The nanobody (VHH) studied here covers a surface of a BrnT family toxin from Spirochaetales in which exposed hydrophobic side chains on a helix and a strand lie among loops and a polar helical segment. All structures and effects on binding come from computation, and none was measured.

Target sequence: MRLDGIDWDDEKNATNKRLHHVDFEDAQYIFWDGNRLEREDKSEGNTSGEERWQTLGMVGKTLFVVYAERGNAKRIITARIATKKERRSYNGYYQIEGEGWTKAT

Starting nanobody: QVQLQESGGGLVQAGGSLRLSCKASGITSPFTLTTWYRQAPGKERELVALIYRDGSTGTVDSVKGRFTISRDNVQNTVYLEMNNLKPEDTAVYYCNANDNAREASYWGQGTQVTVSS

This is the structural model for those sequences.
Amino acid sequence: MRLDGIDWDDEKNATNKRLHHVDFEDAQYIFWDGNRLEREDKSEGNTSGEERWQTLGMVGKTLFVVYAERGNAKRIITARIATKKERRSYNGYYQIEGEGWTKAT
Amino acid sequence: QVQLQESGGGLVQAGGSLRLSCKASGITSPFTLTTWYRQAPGKERELVALIYRDGSTGTVDSVKGRFTISRDNVQNTVYLEMNNLKPEDTAVYYCNANDNAREASYWGQGTQVTVSS
């Protein structure tokens, strides 16, 4: 793993690069962003029983990253470039728009 | 129009120090994120360090403890202070700056750093 406490499935990263053009090796740096936003991922696709989180933060562009917590580690599941609405939330509108985002720190 | 200019590269012996500068001109608002990348011959460009508008920073493990990123908002300049340089640090160093509100990304032309043994 590149950063301590971060991992991912190599096959999922290959799929993510093909579909979203974002490499998890780059996306992992989202956790350096002290202004990143997080919210719990309660989507129907989460059948694992693990807590999953959605994160908005910048690595170059604003990214949207889904990760699961496993013990003391974070496992990246998907990463993509944020939508305009998500980028707006990151830029400060999250407190006005009430979409469940909170700062990670 | 926004332009970034890197400077401060050069030839240095192993164990030496350099300070790179990324000076921005033509800006109307602060960048959201500034990042130093490097690219050695035959290799992919790799992230080295970054600094956010709020002043928080990150550096990759291969340079942690040796490189420091900082910013001077009066001069609109981001610095990469490089200490205890090693031959494997030899690369062209690029700065990248992003203005998230404008969806704008800017790159400098690069500055060569060569570390001899």

Numbering is sequential along each chain and follows no antibody scheme. Initially, the binder's framework meets target Tyr29 and Trp32, CDR1 lies over target Met58 to Gly60, CDR2 spans target Trp32, Asp33, Asn35 and Met58, and CDR3 reaches target Met58, Thr62, Arg87 and Asn91. Each variant is built on and compared with the template, the leading design at that point. Substitutions are all in the binder and carry forward only when a variant becomes the template.

## Variant 1: positions 32 and 54

Thr32→Lys (CDR1) with Asp54→Glu (CDR2) leaves predicted affinity about level. Lys32 keeps threonine's contact with target Met58 and adds a hydrogen bond to target Asn91. Glu54 still hydrogen-bonds to target Asn35 but brings its negative charge near target Asp33. The new bond and the repulsion may cancel, and the template stands.

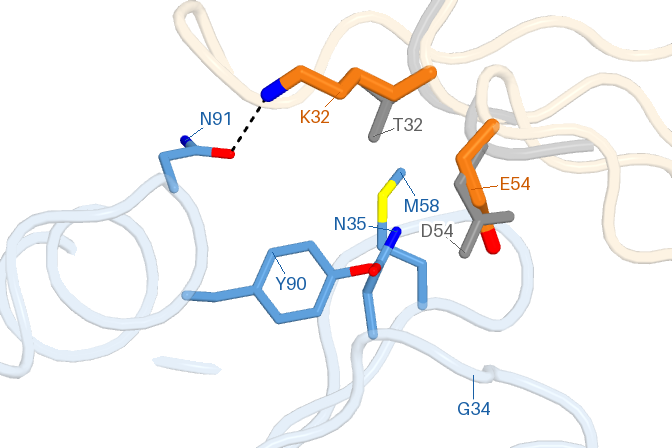
Thr32→Lys and Asp54→Glu near target Asn35, Met58 and Asn91, with old side chains gray, new ones orange and target residues blue. Throughout, dashed lines are the polar contacts of just the one model drawn; only those that persist from model to model count as bonds in the text.

## Variant 2: position 52

For Tyr52→His in CDR2, computed binding is far weaker. Tyr52 rests against target Trp32, Asp33 and Met58 and hydrogen-bonds to the Met58 backbone, whereas the histidine variant cannot be placed reliably. The smaller, more polar ring probably cannot both fill this space and reach the backbone.

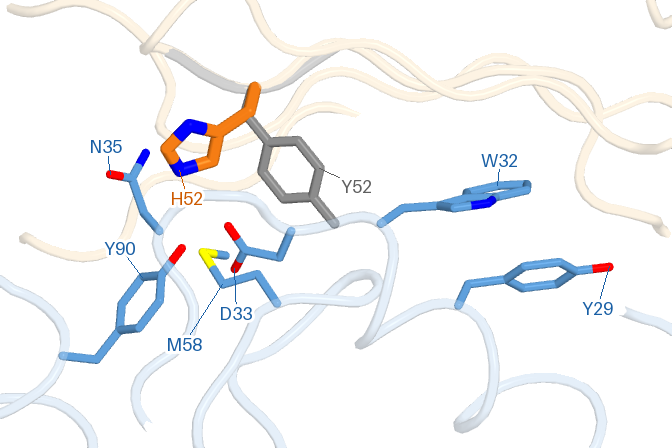
Tyr52→His, overlaid on the template's pose, near target Trp32, Asp33 and Met58.

## Variant 3: positions 33, 50 and 98

Together, Leu33→Asn (CDR1), Leu50→Phe (CDR2) and Asn98→His (CDR3) appear to disfavor modelled binding strongly. In the template, Leu33 covers target Met58, Val59 and Gly60, Leu50 meets target Trp32, and Asn98 grazes target Met58 and Gly60. No dependable complex emerges. A polar amide on a nonpolar patch or crowding at the tryptophan could be responsible.

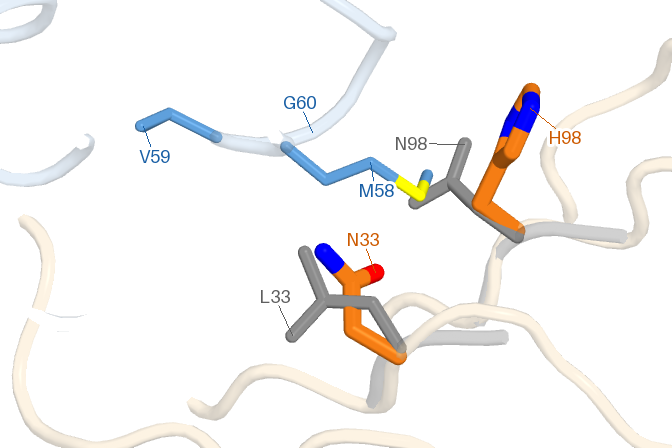
Leu33→Asn and Asn98→His, overlaid on the template's pose, near target Met58, Val59 and Gly60.

## Variant 4: position 52

The Tyr52→Val variant shows a large loss of predicted affinity, and its position on the target is uncertain. Valine is hydrophobic but has neither tyrosine's reach across target Trp32 and Met58 nor its hydroxyl. Nonpolar character alone seems insufficient here.

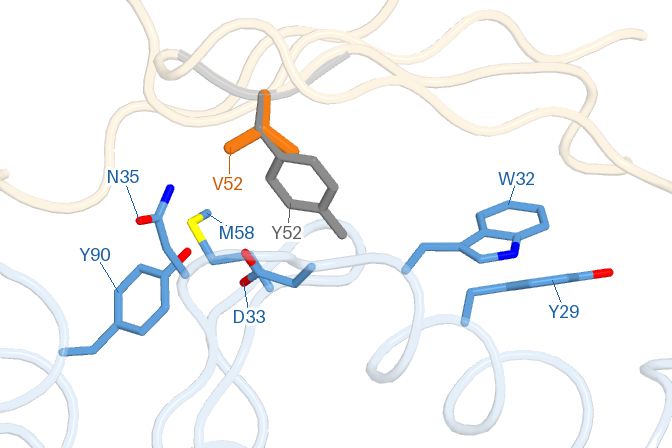
Tyr52→Val, overlaid on the template's pose, near target Trp32, Asp33 and Met58.

## Variant 5: positions 52, 54 and 105

With Tyr52→Phe, Asp54→Ser and Ser105→Glu, binding is computed to be much weaker, with no trustworthy placement. Phenylalanine keeps the ring but lacks the hydroxyl that presumably bonds to the target Met58 backbone. Serine replaces the partner of target Asn35, while Ser105 in CDR3 has no lasting contact to lose. The hydroxyl may matter, but this variant does not isolate it.

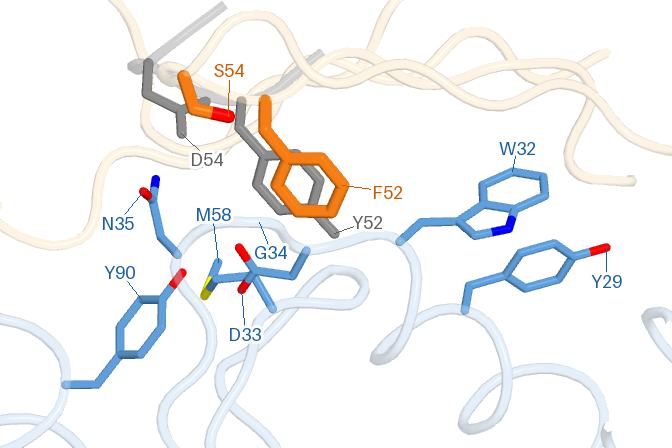
Tyr52→Phe and Asp54→Ser near target Trp32, Asn35 and Met58.

## Variant 6: positions 54 and 103

As a pair, Asp54→Glu and Glu103→Leu (CDR3) appear highly unfavorable to predicted binding. The template's Asp54 bonds to target Asn35 and its Glu103 forms a salt bridge with target Arg87, but the variant's contacts are unresolved. Since variant 1 tolerates Glu54, suspicion falls on leucine, a greasy side chain beside a charged one.

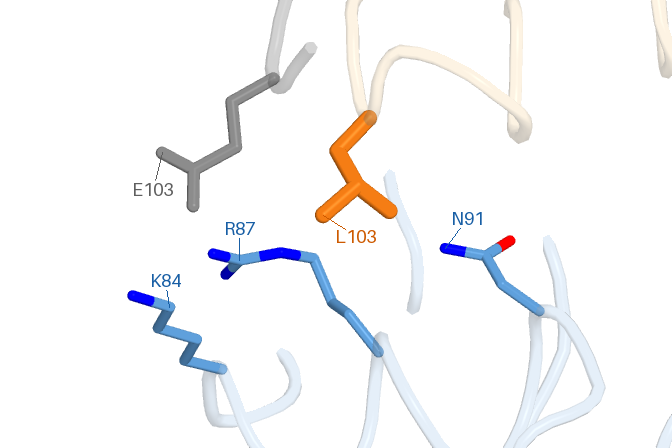
Glu103→Leu near target Lys84, Arg87 and Asn91.

## Variant 7: positions 50 and 100

Leu50→Ala with Asn100→Phe (CDR3) brings a steep drop in predicted affinity and no credible docking. Alanine shortens the side chain that meets target Trp32. Phenylalanine cannot make Asn100's hydrogen bonds to target Thr62 and Asn91, and it adds bulk beside target Arg87. Either could account for the loss.

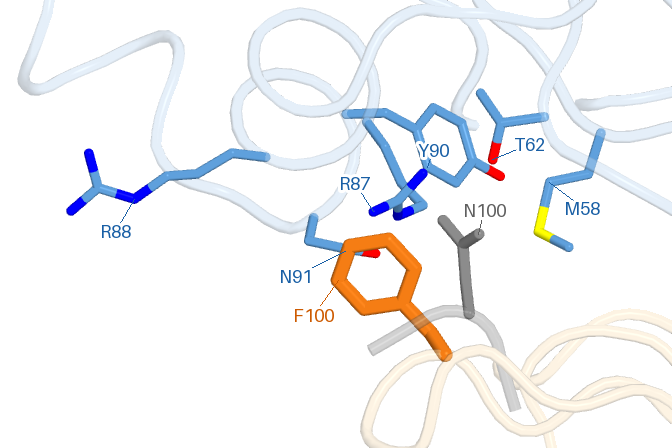
Asn100→Phe, overlaid on the template's pose, near target Thr62, Arg87 and Asn91.

## Variant 8: positions 50, 58 and 101

Computation gives far weaker binding for Leu50→Ala, Gly58→Ala (CDR2) and Ala101→Gly (CDR3), and the complex is ill defined. In the template, Gly58 only brushes target Trp32, and Ala101 target Asn91. Trimming Leu50 again may uncover the tryptophan, although exchanging glycine and alanine could also alter the loops.

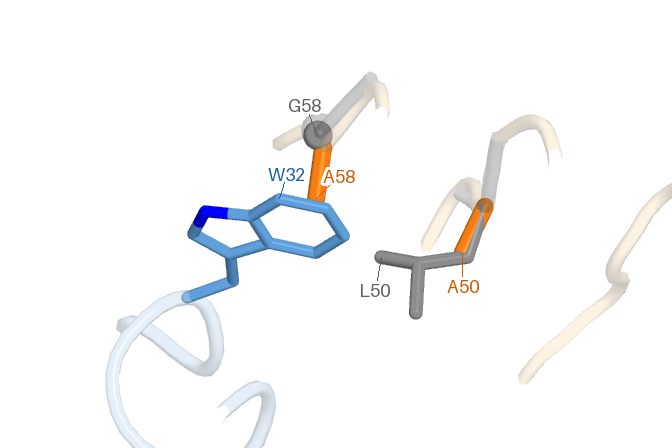
Gly58→Ala and Leu50→Ala, overlaid on the template's pose, beside target Trp32.

## Variant 9: positions 52, 58 and 103

In combination, Tyr52→Gly, Gly58→Ile and Glu103→Gln appear to undermine modelled binding severely, leaving no reliable arrangement. The changes add bulk near target Trp32, remove the charge facing target Arg87 and delete the ring against target Met58. Given variants 2 and 4, losing the tyrosine could be enough.

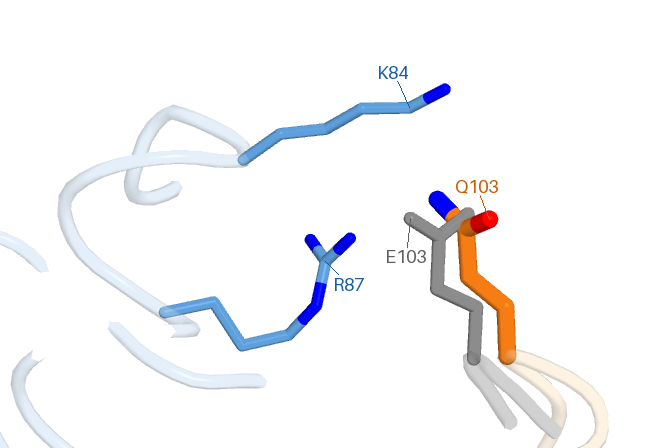
Glu103→Gln, overlaid on the template's pose, near target Lys84 and Arg87.

## Variant 10: position 96

Asn96→His, at the base of CDR3, yields a gain in predicted affinity and becomes the template. Asparagine has no persistent target contact, and histidine only skims target Gly60. Binder Asn98 settles against target Met58, but Leu33 loses target Val59 and Gly60, and Asn100 loses its bond to target Thr62. These shifts do not clearly explain the gain.

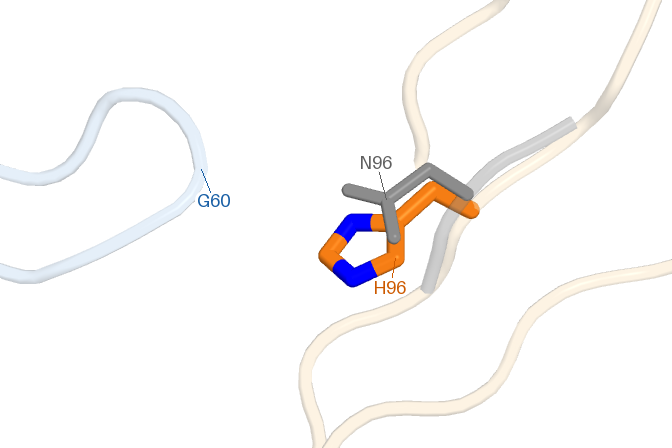
Asn96→His beside target Gly60.

## Variant 11: positions 32, 98 and 101

For Thr32→Asp, Asn98→Tyr and Ala101→Asp, computed binding is tighter, and all three enter the template. Asp32 keeps the contact with target Met58. Tyr98 gives up asparagine's bond to the target Gly60 backbone but spreads over target Met58, Gly60 and Lys61. Asp101 hydrogen-bonds to target Asn91 and Tyr93, where alanine has no stable contact. Binder Leu33 also regains target Val59 and Gly60. Broader coverage and new polar bonds plausibly both contribute.

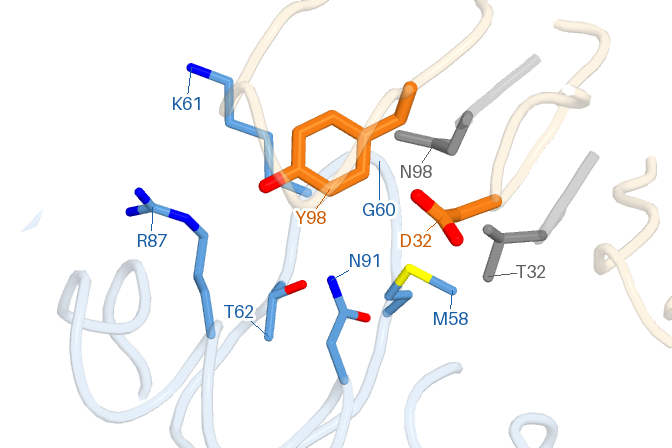
Asn98→Tyr and Thr32→Asp near target Met58, Gly60, Lys61 and Thr62.

## Variant 12: positions 50, 52 and 59

Taken together, Leu50→Arg, Tyr52→Phe and Thr59→Trp appear to disfavor predicted binding heavily, and no convincing complex forms. All three CDR2 positions border target Trp32, Thr59 only marginally. Added charge and bulk may disrupt this hydrophobic patch, and the tyrosine hydroxyl is again missing.

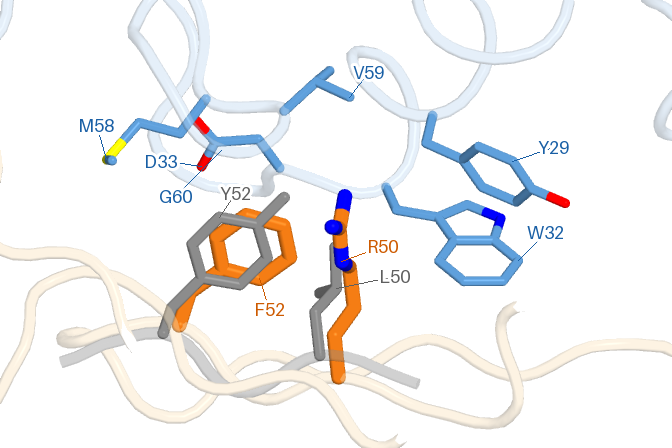
Tyr52→Phe and Leu50→Arg near target Tyr29, Trp32 and Met58.

## Variant 13: positions 58 and 101

Gly58→Ser with Asp101→Pro lowers predicted affinity. Ser58 meets target Trp32 more fully than glycine does, but binder Tyr52 loses that contact. Pro101 just touches target Arg87 and Asn91 and forfeits aspartate's hydrogen bonds to target Asn91 and Tyr93. Both trades could be costly.

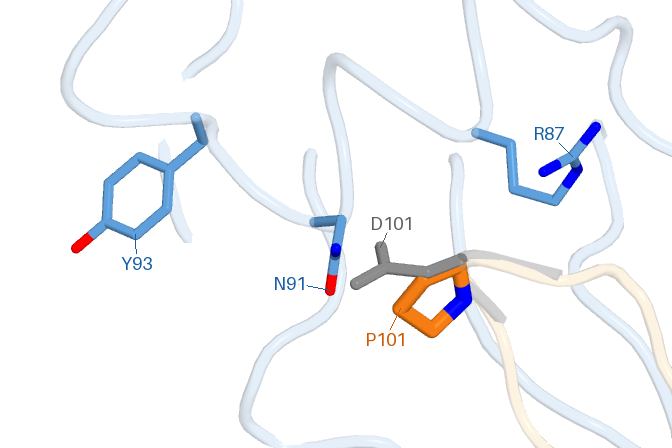
Asp101→Pro near target Arg87, Asn91 and Tyr93.

## Variant 14: position 100

Computed binding is weaker for Asn100→Asp. Aspartate keeps hydrogen bonds to target Thr62 and Asn91 and gains a salt bridge with target Arg87, but loses asparagine's bond to the Arg87 backbone. Binder Asp101 also parts from target Tyr93, and Tyr52 from target Trp32. The site seems to prefer an amide, which donates as well as accepts hydrogen bonds, even over a complementary charge.

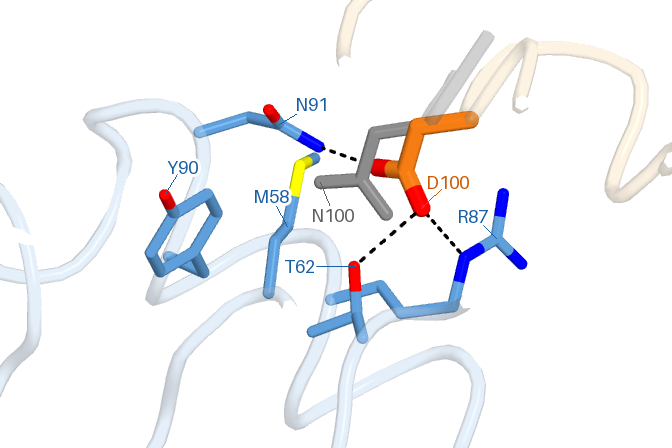
Asn100→Asp among target Met58, Thr62, Arg87 and Asn91.

## Variant 15: positions 99 and 103

Jointly, Asp99→Glu and Glu103→Ser in CDR3 appear to favor modelled binding, and both join the template. Neither acid at position 99 holds a contact with the target. Ser103 stays against target Arg87 without the salt bridge, while binder Tyr98 gains hydrogen bonds to the side chain and backbone of target Thr62. The loop may be seated better. The salt bridge looks dispensable here, so its loss alone is unlikely to explain variant 6.

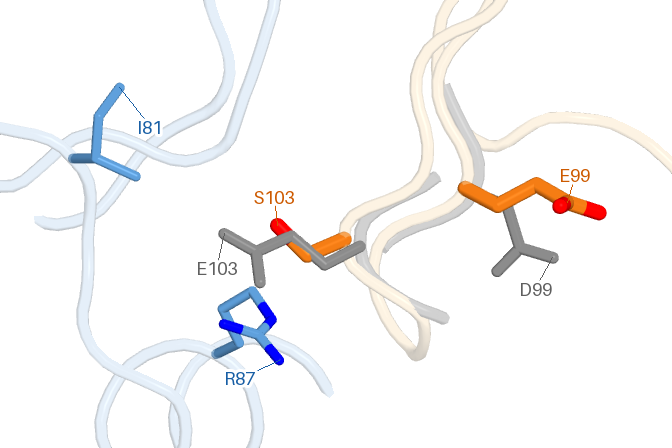
Glu103→Ser and Asp99→Glu, with target Ile81 and Arg87.

## Variant 16: positions 52, 58 and 100

The variant with Tyr52→Pro, Gly58→Ser and Asn100→Gln suffers a large predicted loss of affinity and has no well-defined pose. Proline removes the ring against target Trp32 and Met58, and serine adds a side chain nearby. Glutamine retains an amide but may be too long for the bonds to target Thr62, Arg87 and Asn91. The effects cannot be separated.

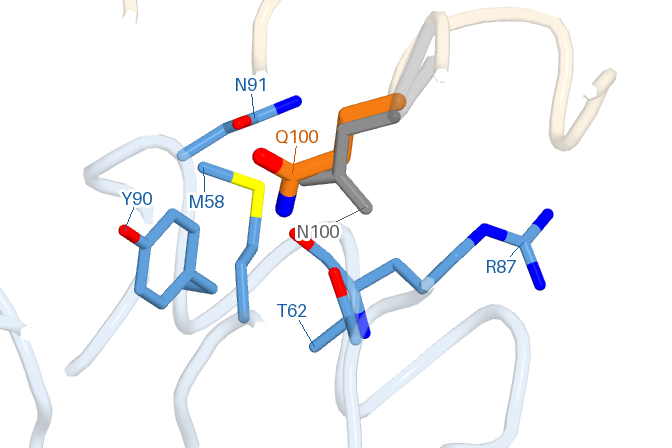
Asn100→Gln, overlaid on the template's pose, near target Thr62, Arg87 and Asn91.

## Variant 17: positions 98 and 101

With Tyr98→Asn and Asp101→Ala, computed binding is far weaker. Asn98 touches target Met58 and bonds to the target Gly60 backbone, but loses tyrosine's hold on target Lys61 and Thr62. Ala101 cannot bond to target Asn91, and binder Asn100 loses its backbone hydrogen bonds with target Arg87. This reversal supports the value of Tyr98 and Asp101 as a pair without ranking them.

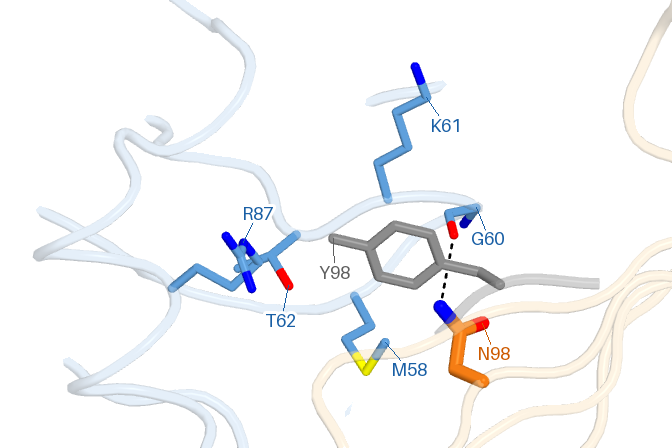
Tyr98→Asn near target Met58, Gly60, Lys61 and Thr62.

## The final design

Variant 15 is the best overall, with a confidently modelled interface and predicted binding far stronger than at the start. It carries Thr32→Asp, Asn96→His, Asn98→Tyr, Asp99→Glu, Ala101→Asp and Glu103→Ser.

Final nanobody: QVQLQESGGGLVQAGGSLRLSCKASGITSPFDLTTWYRQAPGKERELVALIYRDGSTGTVDSVKGRFTISRDNVQNTVYLEMNNLKPEDTAVYYCHAYENDRSASYWGQGTQVTVSS

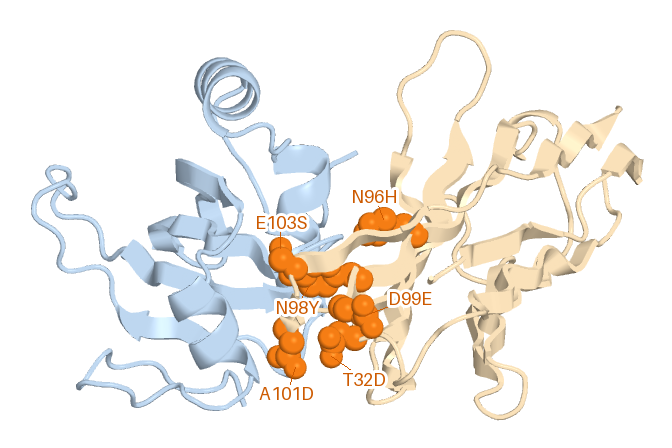
The final complex, with the target pale blue, the binder pale orange and side chains that differ from the start as orange spheres.

## What the target wants

The predictions favor hydrophobic cover over target Tyr29, Trp32 and Met58, supplied by binder Leu33, Leu47, Leu50, Tyr52 and Val60. Tyr52 combines a large ring with a hydrogen bond to the target backbone, and every variant that replaces it fares far worse. Variants that change Leu33 or Leu50 also fare poorly, though always with other substitutions present.

In CDR3, the predictions favor histidine at 96 beside target Gly60, and a neutral asparagine at 100 linking target Thr62, Arg87 and Asn91. They also favor the pairing of tyrosine at 98, lying along target Met58 and Gly60 to Thr62, with aspartate at 101, bonded to target Asn91. A small polar serine suffices at 103, at least alongside Glu99.

The models argue against shrinking Tyr52 or putting an acid at 100 and, less directly, against dropping the Tyr52 hydroxyl, resizing Leu50 or placing leucine at 103. On this surface, they favor close fit and well-placed hydrogen bonds over salt bridges to target Arg87.